# An antibody Fv against UPF0235 protein BMS_0696

The target was UPF0235 protein BMS_0696 from Halobacteriovorax marinus.

Target sequence: MQAYKIECSDSYLSFELNIWAKPGAKVEKSIVGDEGEIIIYIKERPIDGQANKAFIKYLAAQLSITKSSVSLSRGSKSRFKRFSFQFTFTDRKDFDYYFKKINLFLNND

Starting Fv, numbered sequentially along each chain: VH: EVQLQQSGVELVRAGSSVKMSCKASGYTFTDYSINWVKQRPGQGLEWIGYNKPDSGSATYNEKFKGKTTLTVDKSSNTAYMQLRSLTSEDSAVYFCARSPYKRASVPFAYWGQGTTLTVSS VL: DIQMTQIPSSLSASLGDRVSISCRASQDKFIFVNWYQQKPDGTIKLLIYFNDKLQSGVPSRFSGSGSGTDYSLTISNLEQEDIATYFCQQFYGDTATFGGGTKLEIK

All structures and changes in binding described here were predicted by computation rather than measured.

## Variant 1

Heavy-chain Y to P at position 101 and light-chain F to Y at position 30 gave a large predicted loss. Heavy-chain Y101 had rested against target C8 and S9, while light-chain F30, in CDR-L1, had sat among target M1, A3, F15, L17, F99, I102 and L106. The variant could not be placed reliably, so burial of a hydroxyl and distortion of CDR-H3 by proline were only possible causes.

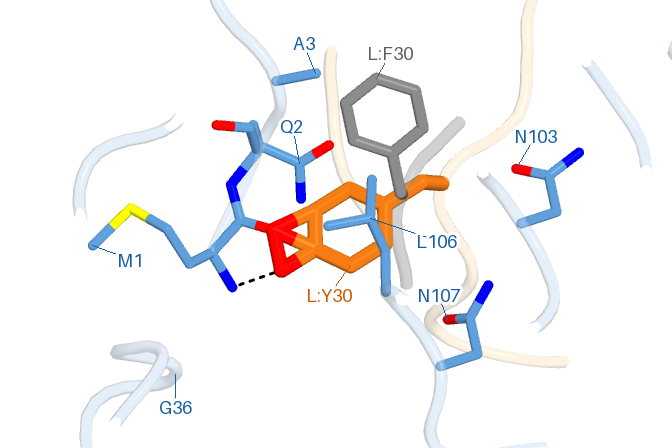
Light-chain F to Y at position 30, with the old side chain gray, the new one orange and target residues, including M1, A3 and L106, blue. Only one of the repeated predictions is pictured each time, with dashes for its possible hydrogen bonds; only those that persist from model to model count as bonds in the text.

## Variant 2

Two heavy-chain mutations, Y to F at position 101 and S to A at position 105, were computed to be neutral. The phenylalanine still lay against target C8 and S9, whereas alanine gave up the serine's hydrogen bonds to target D96. Neither hydroxyl seemed essential, and the starting design was kept.

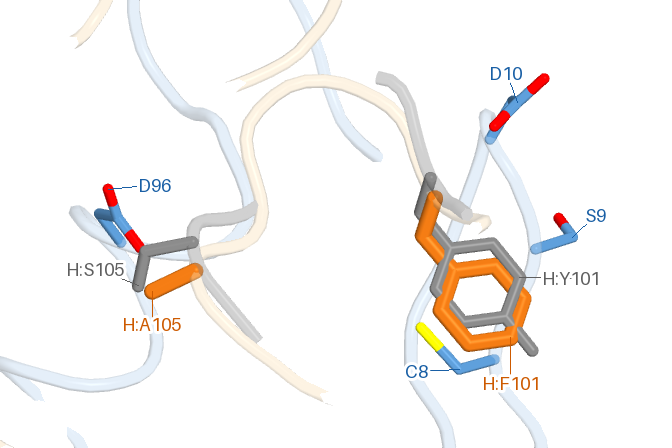
Heavy-chain Y to F at position 101 and S to A at position 105, with target C8, S9, D10 and D96.

## Variant 3

Heavy-chain Y to H at position 101 with light-chain F to I at position 32 left predicted binding about the same. Histidine kept target C8 but lost S9. Isoleucine held target F95 and F99 without reaching I6 and L13, suggesting that a smaller hydrophobic residue could serve here in CDR-L1.

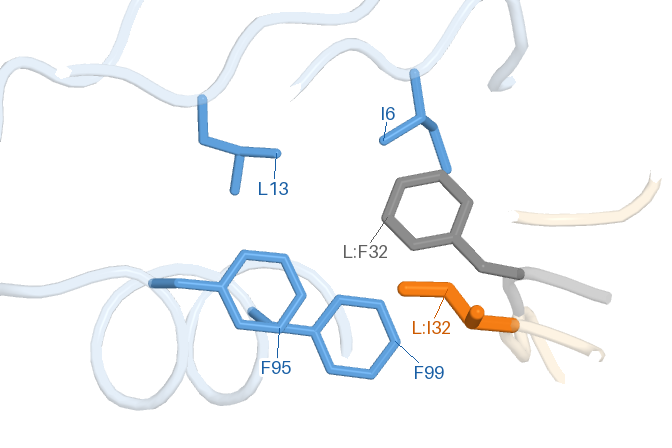
Light-chain F to I at position 32, beside target I6, L13, F95 and F99.

## Variant 4

In the light chain, F to Y at position 30 with G to F at position 93 was computed to be unfavorable. The new CDR-L3 phenylalanine touched target K100, N103 and L104, replacing glycine's backbone hydrogen bond to N103. Tyrosine found no stable contact, and neighboring light-chain D28 and K29 lost their hydrogen bonds, as though CDR-L1 had been dislodged.

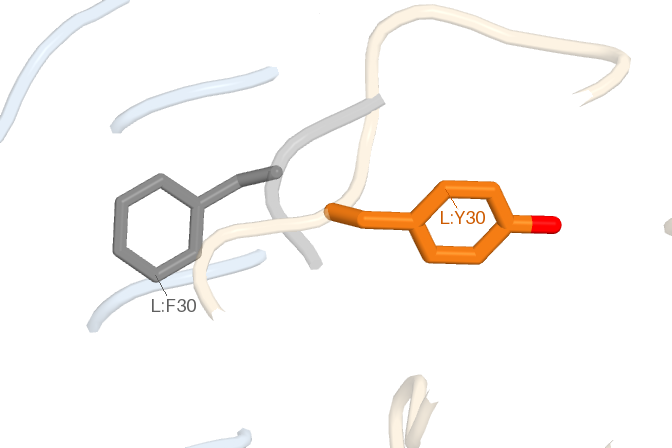
Light-chain F to Y at position 30, with the old binder superposed on the new pose and no target residue near enough to draw.

## Variant 5

Light-chain D to I at position 28 and Y to F at position 92 produced no appreciable predicted change. Isoleucine traded a hydrogen bond to the target M1 backbone for contact with G36. Phenylalanine lost the bond to target D109 but stayed against N103 and N107, so the ring probably mattered more than its hydroxyl.

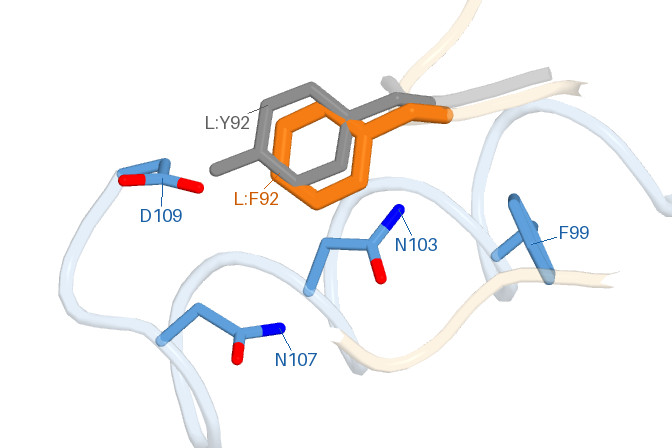
Light-chain Y to F at position 92, near target N103, N107 and D109.

## Variant 6

Light-chain K to V at position 53 and G to D at position 93 were computed to be strongly unfavorable. The CDR-L2 lysine had hydrogen-bonded to the target I6 backbone, and the glycine backbone to target N103. Valine's side chain could not supply that bond, and aspartate may have fitted poorly beside light-chain D94, but there was no dependable model to check either idea.

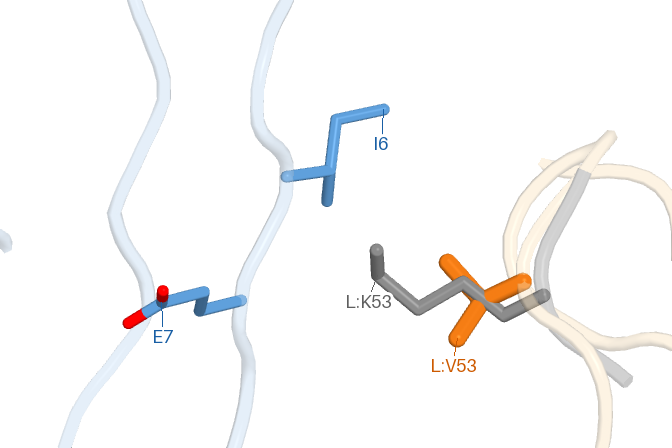
Light-chain K to V at position 53, with target I6 and E7.

## Variant 7

Pairing light-chain F to N at position 32 with Y to S at position 92 brought a large predicted loss. The first ring had covered target I6, L13, F95 and F99, and the second N103 and N107. No convincing complex emerged, plausibly because the small polar replacements removed too much packing surface.

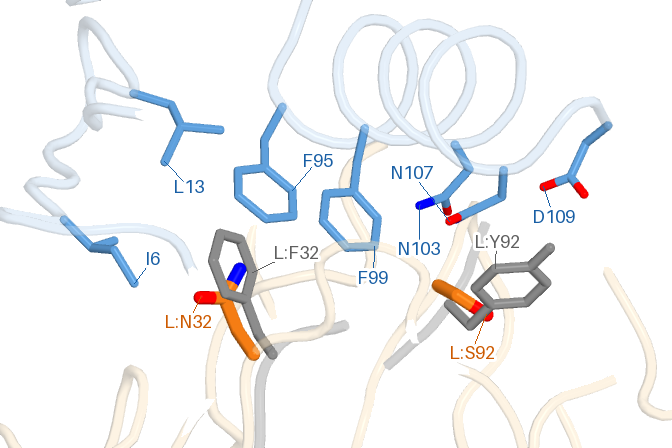
Light-chain F to N at position 32 and Y to S at position 92, overlaid on the earlier pose near target F95, F99, N103 and N107.

## Variant 8

Heavy-chain R to K at position 103 and light-chain F to L at position 32 gave a predicted gain, and both entered the best design so far. Arginine had contacted only target D94. Lysine kept that contact, reached target F89, formed a salt bridge with D91 and made a backbone-to-backbone hydrogen bond with F95. Heavy-chain V106 also settled against target F95.

Leucine retained target I6, F95 and F99, losing L13. The added contacts suggested a better-seated CDR-H3, although neither mutation was tested alone.

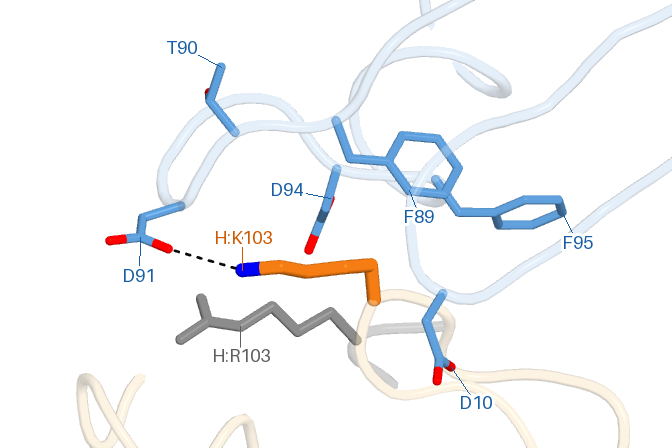
Heavy-chain R to K at position 103, among target F89, D91, D94 and F95.

## Variant 9

Heavy-chain P to L at position 100 with light-chain F to Y at position 91 was computed to be favorable, and both were carried forward. Proline had only grazed target D10, and leucine made no consistent contact. The tyrosine, in CDR-L3, preserved the ring's packing against target F95 and F99 and added a hydrogen bond to D96. A hydroxyl seemed well suited to this acidic edge of the hydrophobic patch, though leucine might have contributed through loop shape.

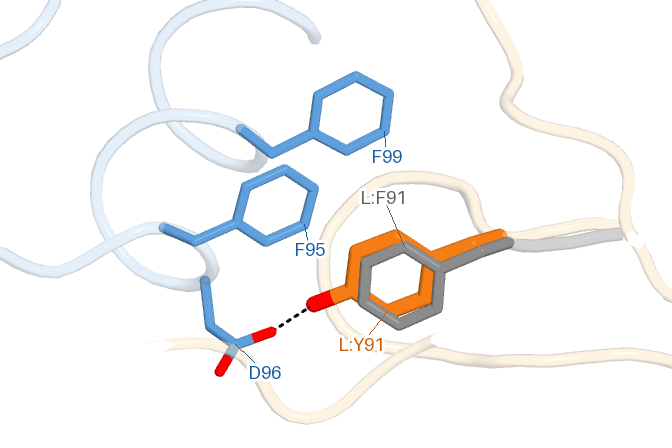
Light-chain F to Y at position 91, beside target F95, D96 and F99.

## Variant 10

Combining heavy-chain K to H at position 102 with light-chain F to A at position 30 led to a large predicted loss. Histidine preserved the lysine's contacts with target D10. Alanine touched only target Y4 and L106, leaving most of the phenylalanine's hydrophobic pocket, and light-chain D28 and G68 lost their hydrogen bonds to target M1. The missing ring was the likelier cause.

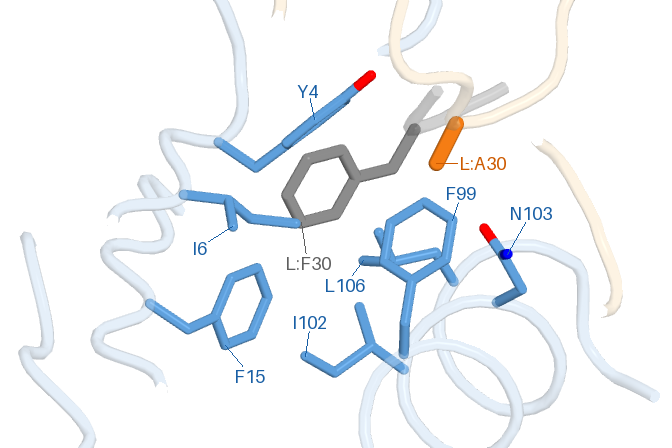
Light-chain F to A at position 30, with target Y4, F15, F99, I102 and L106.

## Variant 11

Heavy-chain S to G at position 105 and light-chain G to A at position 93 were computed to be neutral and were not kept. Their backbone hydrogen bonds, to target D96 and N103 respectively, survived. The serine's side-chain bond disappeared, and light-chain D94 lost its salt bridge to target K100 and approached the like-charged D96, apparently at little net cost.

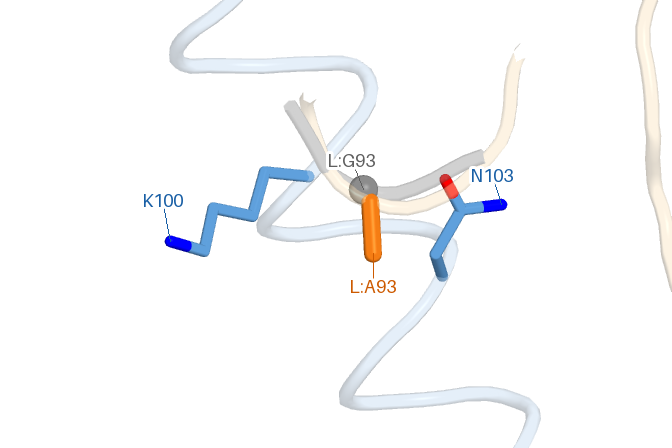
Light-chain G to A at position 93, near target K100 and N103.

## Variant 12

Light-chain F to T at position 30 and K to F at position 53 were computed to be strongly unfavorable. Threonine hydrogen-bonded to target Q2 and the A3 backbone but no longer reached I6, F15, F99 or I102. The new phenylalanine leaned on target E7, without lysine's salt bridge to it or hydrogen bond to I6. At both sites, the new contacts looked like poor substitutes for the old.

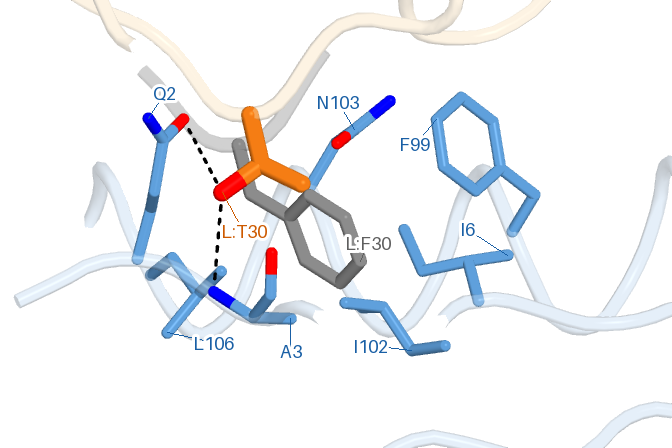
Light-chain F to T at position 30, with target Q2, A3, F99 and L106.

## Variant 13

With light-chain I to L at position 31 and Y to W at position 92, predicted binding was essentially unchanged, and the best design so far stood. Isoleucine had merely brushed target F99, and leucine had no lasting partner. Tryptophan still lay against target N103 and N107 without tyrosine's hydrogen bonds to N107 and D109, again suggesting that aromatic surface was what counted.

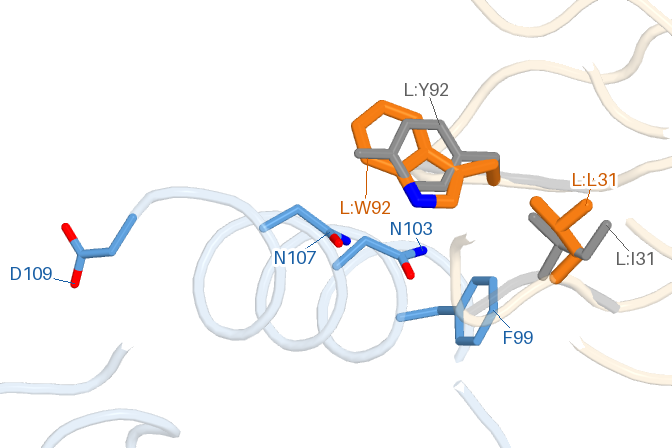
Light-chain Y to W at position 92 and I to L at position 31, with target F99, N103, N107 and D109.

## Variant 14

Light-chain F to Y at position 30 together with Y to E at position 91 produced a large predicted loss. The binding geometry was too uncertain to assign contacts. Both original rings had touched target F99, so the hydrophobic patch presumably accommodated the added hydroxyl or charge poorly. Glutamate might also have repelled target D96, the former tyrosine's hydrogen-bond partner.

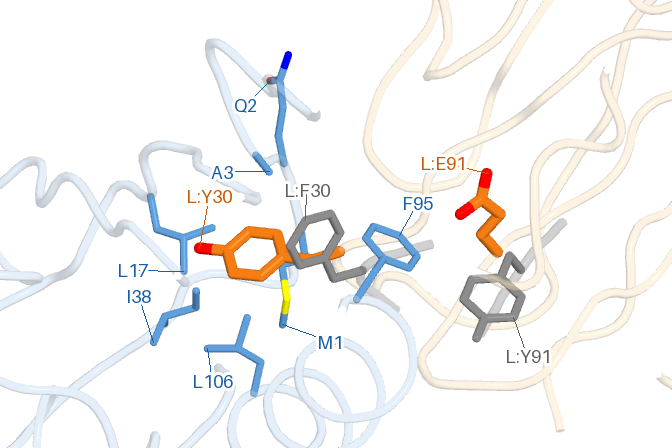
Light-chain F to Y at position 30 and Y to E at position 91, overlaid on the earlier pose near target A3, L17, F95 and L106.

## Variant 15

Light-chain D to F at position 28 with I to V at position 31 was computed to be unfavorable. Valine, like isoleucine, only skimmed target F99. Phenylalanine reached target V32 and G36, but the hydrogen bonds from light-chain positions 28 and 68 to target M1 vanished, and light-chain F30 lost target A3. Since isoleucine had been tolerated at position 28, the bulkier ring may have disturbed the fit around the target's N-terminus.

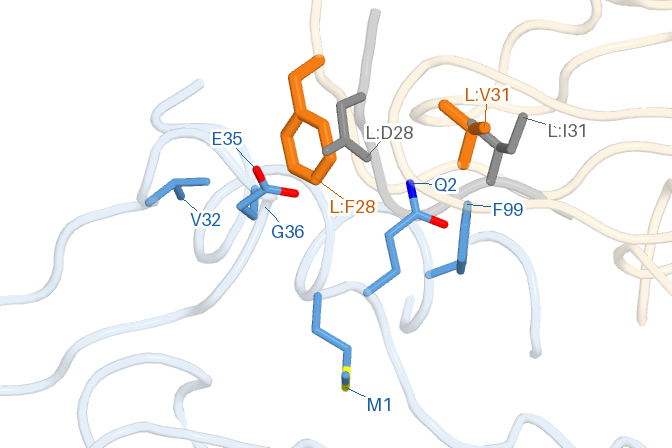
Light-chain D to F at position 28 and I to V at position 31, with target M1, V32, G36 and F99.

## Variant 16

Light-chain L to D at position 32 and N to R at position 51 resulted in a predicted loss. Arginine hydrogen-bonded to the target A3 backbone, where asparagine had scarcely reached I6. Aspartate kept target F99 but lost I6 and F95, and placing a charge on that nonpolar surface probably outweighed the new bond.

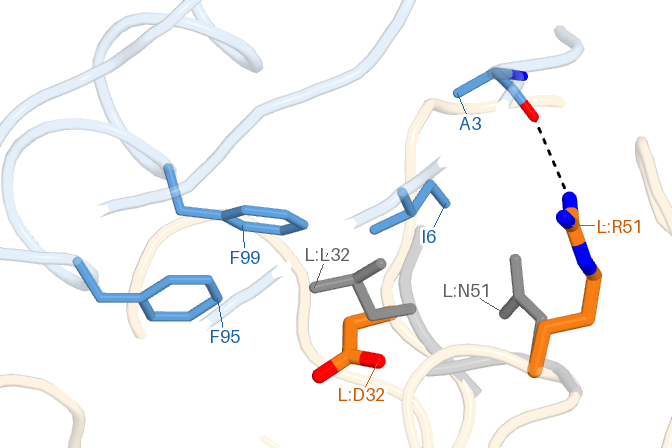
Light-chain L to D at position 32 and N to R at position 51, with target A3, I6, F95 and F99.

## Variant 17

Heavy-chain A to K at position 104 and light-chain Y to V at position 92 were computed to be strongly unfavorable. Lysine kept alanine's contact with target F95 and reached C8 and the S9 backbone, while heavy-chain Y101 lost target C8 and heavy-chain V106 lost target F95. Valine made only glancing contact with target F99 and N103, lacking tyrosine's packing and hydrogen bonds. Crowding in CDR-H3, the missing ring or both could have been responsible.

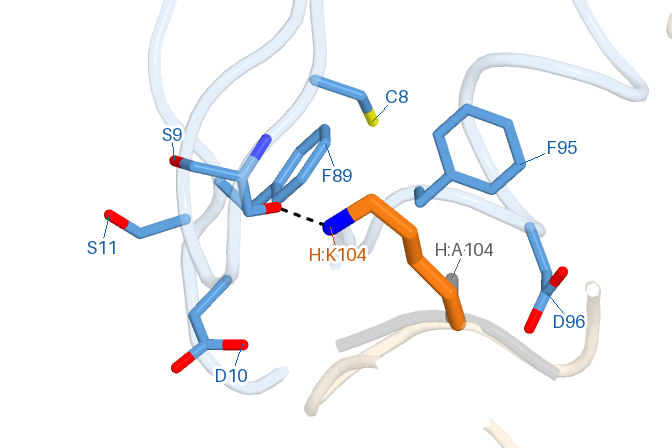
Heavy-chain A to K at position 104, among target C8, S9, F89 and F95.

## The final design

Variant 9 was the best overall, a large predicted gain over the start, with a confidently modelled interface. It carried heavy-chain P to L at position 100 and R to K at position 103, plus light-chain F to L at position 32 and F to Y at position 91.

Final Fv: VH: EVQLQQSGVELVRAGSSVKMSCKASGYTFTDYSINWVKQRPGQGLEWIGYNKPDSGSATYNEKFKGKTTLTVDKSSNTAYMQLRSLTSEDSAVYFCARSLYKKASVPFAYWGQGTTLTVSS VL: DIQMTQIPSSLSASLGDRVSISCRASQDKFILVNWYQQKPDGTIKLLIYFNDKLQSGVPSRFSGSGSGTDYSLTISNLEQEDIATYFCQQYYGDTATFGGGTKLEIK

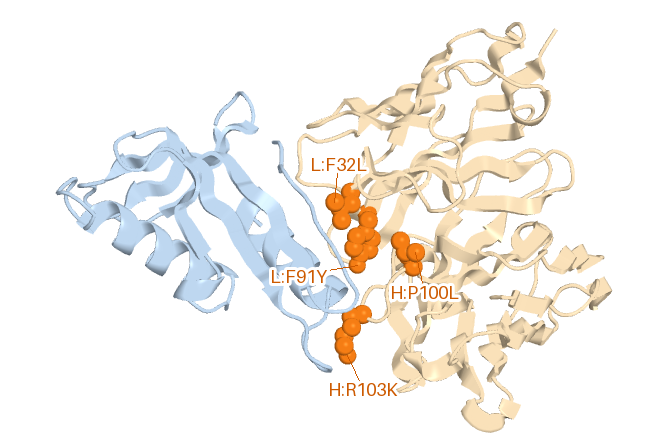
The final complex, with the target pale blue, the binder pale orange and side chains differing from the start as orange spheres.

## What the target wanted from a binder

The predictions favored hydrophobic cover over the target's helical face at F95, F99, I102 and L106. Light-chain F30 appeared to be the anchor, since every variant with tyrosine, alanine or threonine there lost ground. Mutations always came in pairs, however, so all preferences for single positions remained inferences. Light-chain position 32 suited a nonpolar residue, with leucine in the best design. Light-chain position 91 suited a ring, particularly a tyrosine reaching target D96, and position 92 accepted tyrosine, phenylalanine or tryptophan.

Around that core, the favored models met the target's acidic residues with lysines: heavy-chain K103 at target D91, heavy-chain K52 (never varied) at target D94 and D96, and light-chain K53 at target E7. Heavy-chain position 101 tolerated other aromatic rings, while heavy-chain 105 and light-chain 93 tolerated small substitutes.

The predictions argued against replacing light-chain F30 or K53, putting polar residues at light-chain 32 or an acid at 91 or 93, and removing the ring at 92. Proline at heavy-chain 101, lysine at heavy-chain 104 and phenylalanine at light-chain 28 or 93 also accompanied predicted losses. New polar contacts were favored only when the hydrophobic core stayed covered.